Engineer: What surface does this minibinder cover on archaeal transcription factor E?

The target: MAQKLTLTKPTKKLTAEVITELVGEHALPIIEFLRGKTRISEFIIAEELGLEINETRHILYKLLEHNIVSFIRKKDRIKGWYICYWDLNERIVPHLKRKMDEEKLEKMQQRLAAETAQQFYLCPNACVRMDFDEGMEQNFTCPECGNILQQQDNTRTVEFLKDRISELQAALK

The starting binder: MRLGPEAQALMEEALDILREARRSGEYTREIRREAFSLVDRALILIEEEGNSDPDAIREFMREIRSEVRKARAARS

Structure prediction before any mutation:
Amino acid sequence: MAQKLTLTKPTKKLTAEVITELVGEHALPIIEFLRGKTRISEFIIAEELGLEINETRHILYKLLEHNIVSFIRKKDRIKGWYICYWDLNERIVPHLKRKMDEEKLEKMQQRLAAETAQQFYLCPNACVRMDFDEGMEQNFTCPECGNILQQQDNTRTVEFLKDRISELQAALK
Amino acid sequence: MRLGPEAQALMEEALDILREARRSGEYTREIRREAFSLVDRALILIEEEGNSDPDAIREFMREIRSEVRKARAARS
Repeated sequence: MAQKLTLTKPTKKLTAEVITELVGEHALPIIEFLRGKTRISEFIIAEELGLEINETRHILYKLLEHNIVSFIRKKDRIKGWYICYWDLNERIVPHLKRKMDEEKLEKMQQRLAAETAQQFYLCPNACVRMDFDEGMEQNFTCPECGNILQQQDNTRTVEFLKDRISELQAALK
Repeated sequence: MRLGPEAQALMEEALDILREARRSGEYTREIRREAFSLVDRALILIEEEGNSDPDAIREFMREIRSEVRKARAARS
């Protein structure tokens, strides 16, 4: 869908946020190394960052799954084997951020609906949290410690969800 | 073993509150409500992220449950 809608480069902070969430913090050195460069072999990436080649390839393929990087293959003129040369496609990051926020918003809205539609019950020892139907099945007794479950005041959880939803809606405007 | 930064901060705050309640002997309904709210919020963020280390989640929850039991037992 419409990846062409994003024309601006992301900040380094935004890129770091998105990469950390989608792939992990360990991918950031590769992103920083590739920034401002073009057609860098995976062997050079591994060497310059002090990484094993298999680890480097794994990270690059994870990044490729999200279109954060791309590669071309060229045959080495002397050895006759193919080498992959990688480029950073950082302009995809704002689109990825929007998609991530849309998914988070949907999940948060579903969770808010669940938190407001029913009552929840807690074991005093924090063993379990149950809704009413689950509590009925267990006779409102904790299966781990035997204590009677107590109705949870989830007001702060609901307020958190409402605030987070408002933030996500504002970010998506 | 780690959670996302915000979720980890919430879990650590919950543990701090519970440990203080244990030390003071003052594990009240309000302290319980606050600690469980922090845990709920952390778990919501963990679910939102989808990539948290399951071992880290289990370890934090085990520690939360342990500190709740200790705080309950230490009430003055």

Analyst: It covers a helical face with hydrophobic M108, F160 and L161 among lysines and arginines, plus the neighbouring stretch from L122 to R129. The binder's second helix lies across this surface, while its third meets the target's P124 to C127 loop. All structures and binding outcomes here are predictions, untested by experiment.

Engineer: Each trial alters the template, the best design so far. What does R33->N do in the binder's second helix?

Analyst: The predicted effect is neutral. Asparagine gives up a salt bridge with the target's D153 and only grazes it, so that charge pair appears dispensable. The template stays.

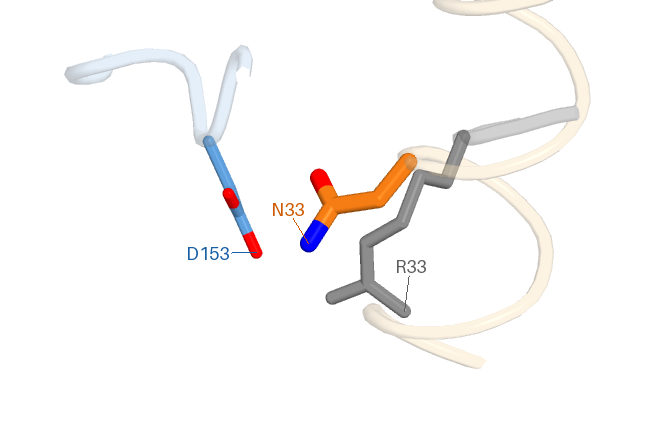
R33->N beside the target's D153, with the old side chain gray, the new one orange and target residues blue. In every panel, a dashed line is a polar contact in that particular model; the discussion ignores those that don't recur across predictions.

Engineer: And E30->D, earlier in that helix?

Analyst: It ties with the template. The shorter acid loses the salt bridge to the target's R156, while binder E48 gains a backbone hydrogen bond with target K107. The bridge may be minor, or its loss offset.

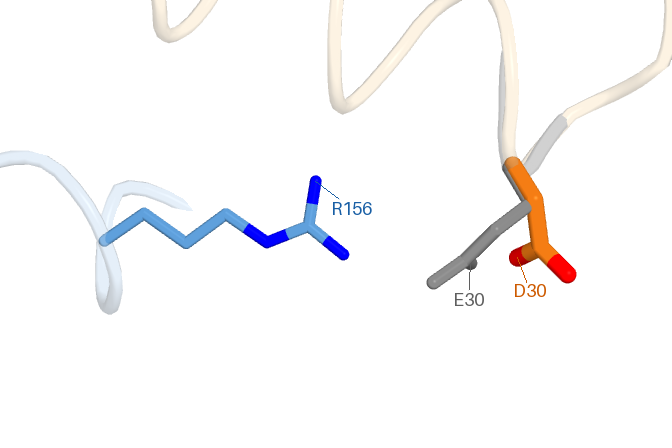
E30->D near the target's R156.

Engineer: What about R65->I with V68->I, in the third helix?

Analyst: The modelled interface deteriorates sharply. I65 still rests against the target's A126 and C127, but cannot hydrogen bond to their backbone, and I68 keeps the contact with N125. Elsewhere, binder D40 loses its salt bridge to target R129, while binder R2 gains one to E25. Neither mutation can be blamed alone.

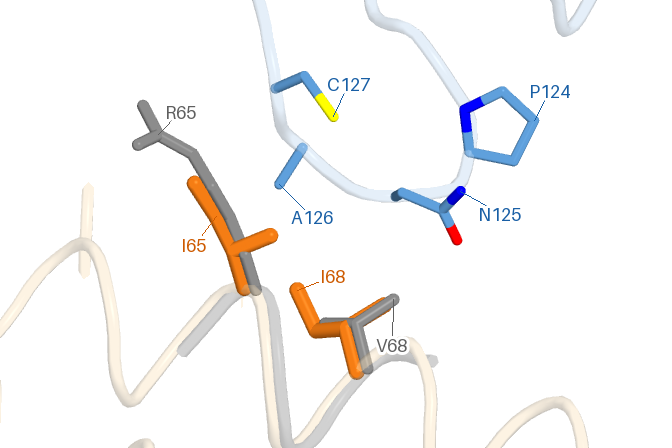
R65->I and V68->I at the target's P124 to C127 loop.

Engineer: How does S37->G fare, midway along the second helix?

Analyst: It is far inferior by the score. Serine sits against the target's R156, whereas glycine only brushes T157. Removing the side chain probably leaves a gap, and glycine's flexibility may also loosen the helix.

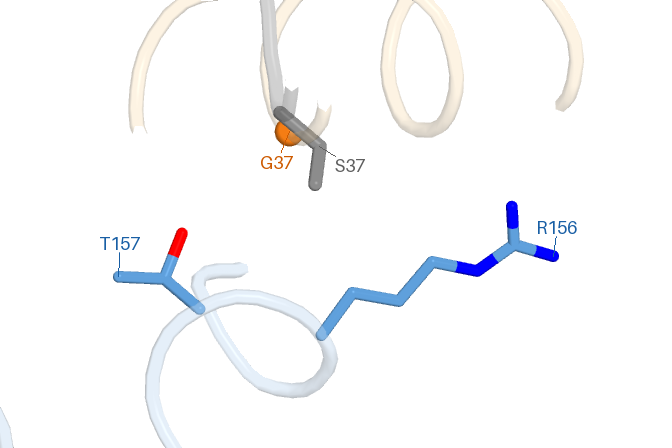
S37->G beside the target's R156 and T157.

Engineer: Suppose R33->N is combined with E34->Q?

Analyst: The modelled interface holds level. The bridge to the target's D153 goes again, and position 34 skims R156 whether charged or neutral. Binder R65 also drops its hydrogen bond to target C127, at no evident cost.

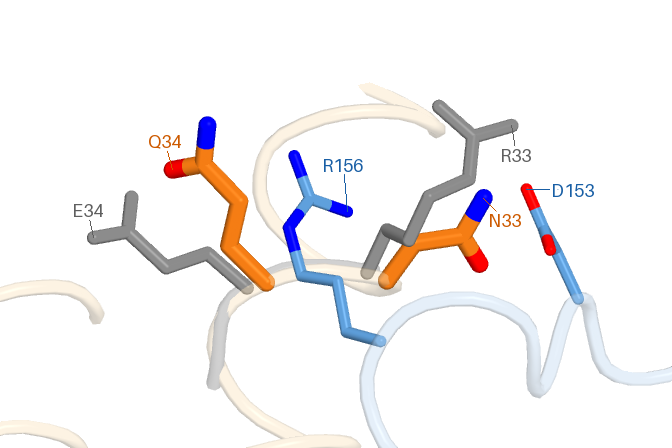
R33->N and E34->Q near the target's D153 and R156.

Engineer: What comes of F36->I with R72->L?

Analyst: The predicted effect is strongly negative, and the binder cannot be placed reliably. In the template, F36 lies against the target's L122 and A126, while R72 meets P124 and hydrogen bonds to N125. Losing the broad ring, the hydrogen bond donor or both could undo the hold on this region.

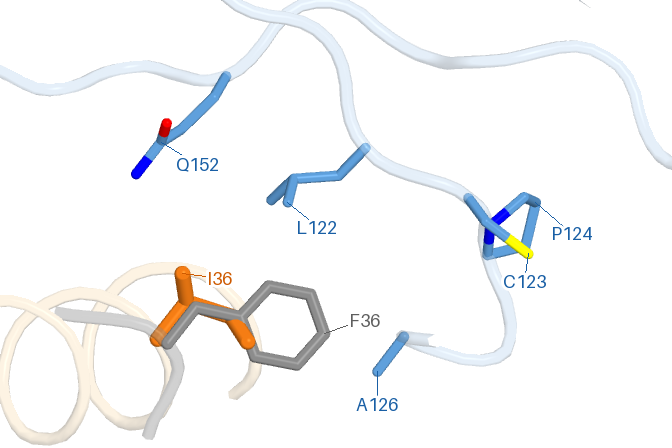
F36->I near the target's L122, P124 and A126.

Engineer: And I44->A by itself?

Analyst: That is much inferior by the score. Isoleucine nestles among the target's R111, F160 and L161, but alanine scarcely reaches them or M108. Binder E47 gains a backbone hydrogen bond with target K107, and R65 loses its bond to C127. The likeliest cause is an underfilled hydrophobic pocket.

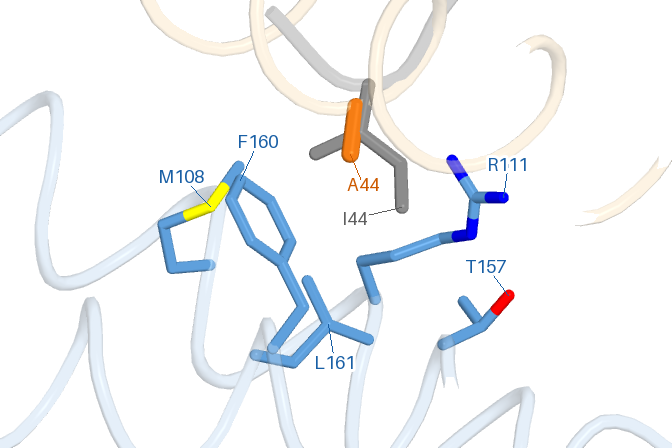
I44->A among the target's M108, R111, F160 and L161.

Engineer: What happens with E34->R and S37->G together?

Analyst: The modelled interface deteriorates badly. R34 puts a positive charge near the target's R156, and G37 again loses contact with that residue. Binder R65 loses both backbone hydrogen bonds, and R72 leaves target P124. Glycine alone already causes a large drop, so the arginine need not be responsible.

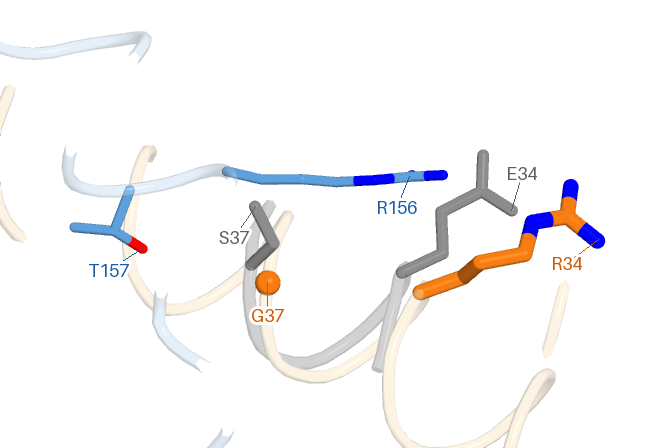
S37->G and E34->R beside the target's R156 and T157.

Engineer: How about R33->K with R65->F?

Analyst: The predicted effect is heavily negative, with no dependable binding arrangement to inspect. Lysine keeps the charge that faces the target's D153, but phenylalanine cannot make arginine's hydrogen bonds to A126 and C127. Since position 33 tolerates asparagine, suspicion falls on F65, though it is never tested alone.

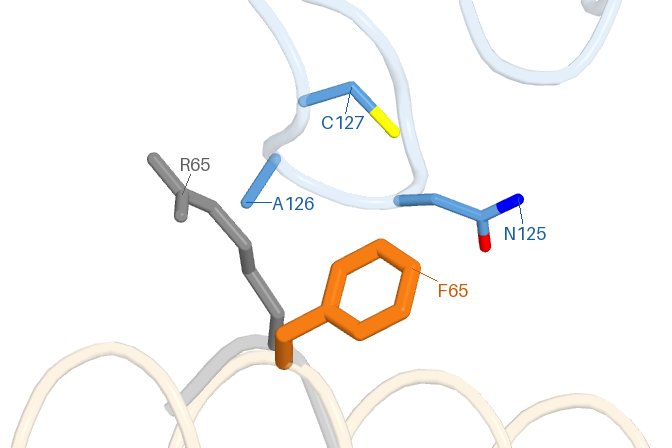
R65->F at the target's N125, A126 and C127.

Engineer: And two tyrosines, I44->Y and V68->Y?

Analyst: The pair is far inferior by the score, and its position on the target is uncertain. The rings may be too bulky where I44 fits against the target's R111, F160 and L161, or where V68 meets N125. Their separate effects are unknown.

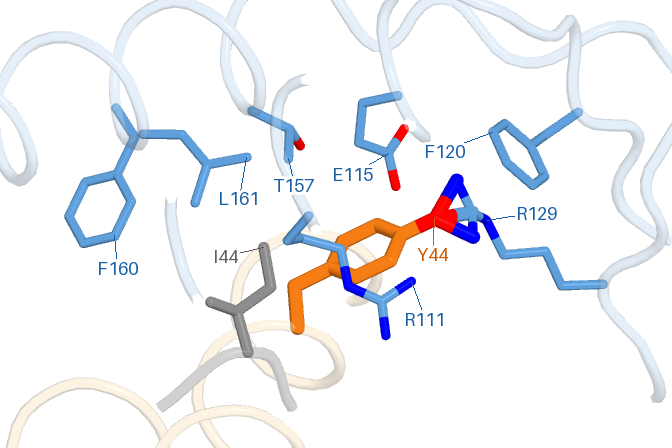
I44->Y among target residues including R111, F160 and L161.

Engineer: What does R41->Q do in the second helix?

Analyst: The modelled interface improves, and this becomes the template. Glutamine lies against the target's F160 just as arginine does, and binder R65 loses its hydrogen bond to C127, so the contacts don't explain the gain. Shedding a positive charge near an arginine-rich surface may help.

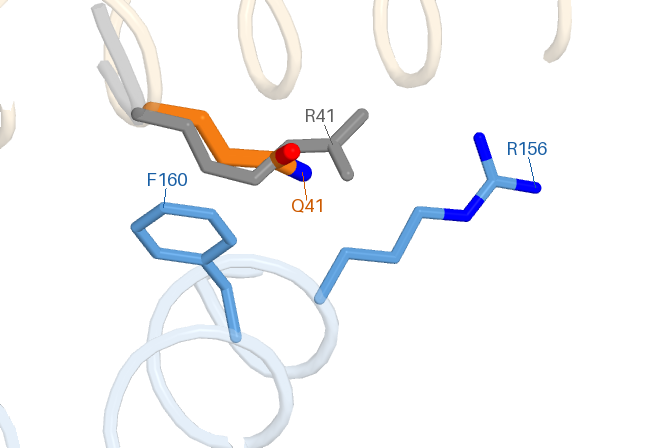
R41->Q beside the target's F160 and R156.

Engineer: With Q41 in place, what about E34->R and E48->V?

Analyst: The predicted effect is positive, so both mutations join the template. Position 34 goes from resting on the target's R156 to glancing contact. Position 48 shifts from the target's K107 and M108 to K104 and M108, and binder R65 regains its bond to C127. Valine plausibly suits methionine and the lysine's carbon chain better than an acid does, but the credit belongs to the pair.

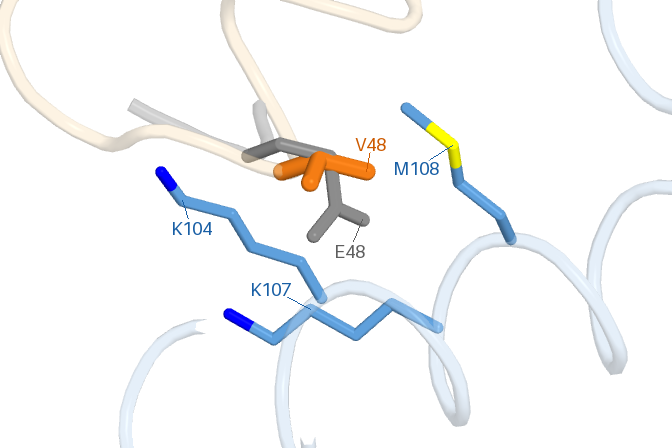
E48->V beside the target's K104, K107 and M108.

Engineer: How does R33->N behave on this template?

Analyst: It comes out even and is not kept. Here both arginine and asparagine merely skim the target's D153 and R156, so there is little to lose. Binder V48 adds a contact with target K107 without an overall gain.

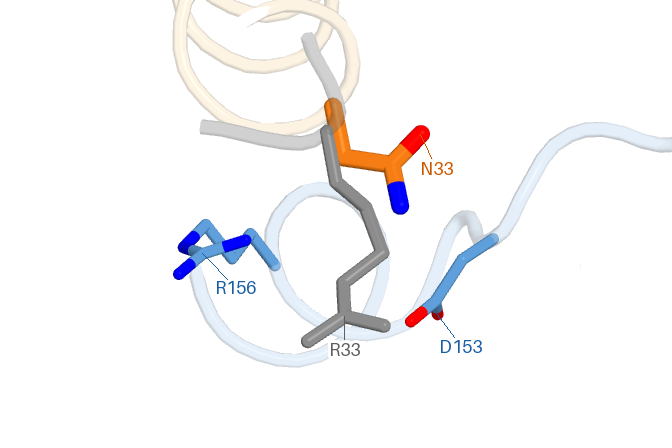
R33->N near the target's D153 and R156.

Engineer: And V39->K, also in the second helix?

Analyst: The predicted effect is negligible, and the template stands. Neither side chain makes lasting contact with the target, which probably explains the tolerance. Binder V48 picks up target K107, while D40 lets go of T157 and I44 of F160.

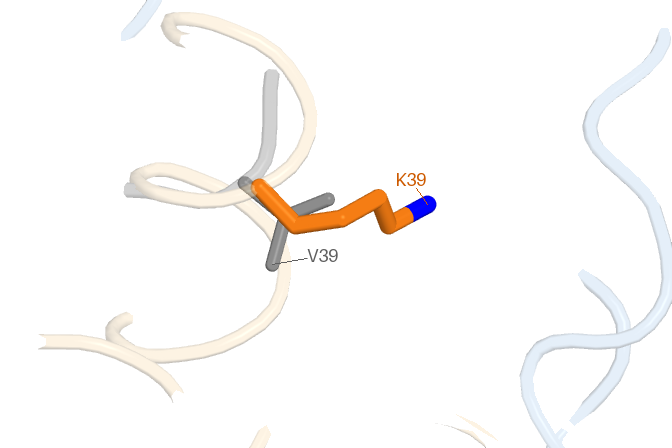
V39->K, with no target residue close enough to draw.

Engineer: What about L45->I?

Analyst: The modelled interface neither improves nor deteriorates, so leucine stays. Either hydrophobic side chain can lie against the target's F160. Binder R65 loses both backbone hydrogen bonds here, which suggests those bonds alone cannot explain the large drops when it is replaced.

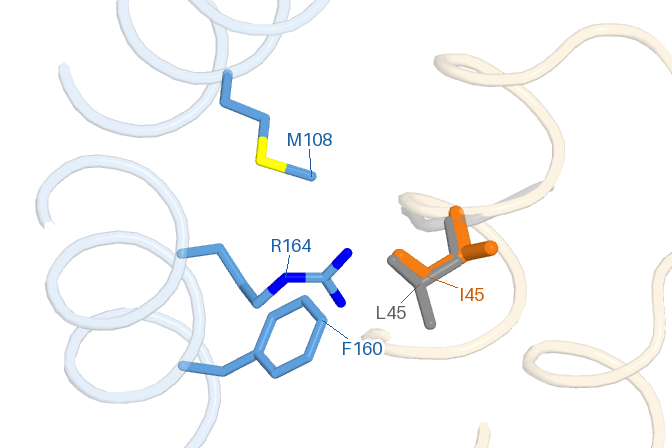
L45->I near the target's M108, F160 and R164.

Engineer: Which design is best overall?

Analyst: The one carrying E34->R, R41->Q and E48->V. It is superior to the start by the score, and its interface is predicted with confidence.

Its sequence: MRLGPEAQALMEEALDILREARRSGEYTREIRRRAFSLVDQALILIEVEGNSDPDAIREFMREIRSEVRKARAARS

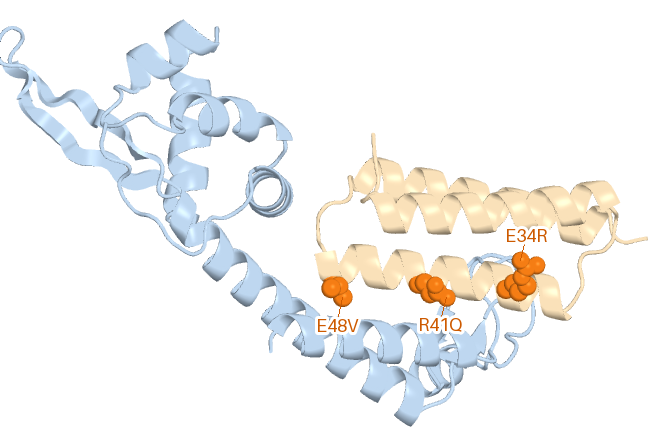
The final complex, with the target pale blue, the binder pale orange and side chains that differ from the start as orange spheres.

Engineer: So what does this target want from a binder?

Analyst: The predictions favor a second helix with a fitted hydrophobic side chain at 44, such as isoleucine, against the target's R111, F160 and L161, and serine at 37 against R156. Beside the target's F160, they prefer glutamine to arginine at 41 and accept leucine or isoleucine at 45. Valine at 48 suits the target's M108, at least alongside binder R34.

At the target's L122 to C127 stretch, they favor keeping binder F36, R65, V68 and R72, although those are changed only in pairs. The best model also retains salt bridges from binder D40, E47 and E6 to target R129, R111 and R164, none probed directly. Binder positions 30, 33 and 39 tolerate the replacements tried. The changes to avoid are glycine at 37, alanine at 44 and, less certainly, tyrosines at 44 and 68 or hydrophobic replacements for the binder's arginines at 65 and 72.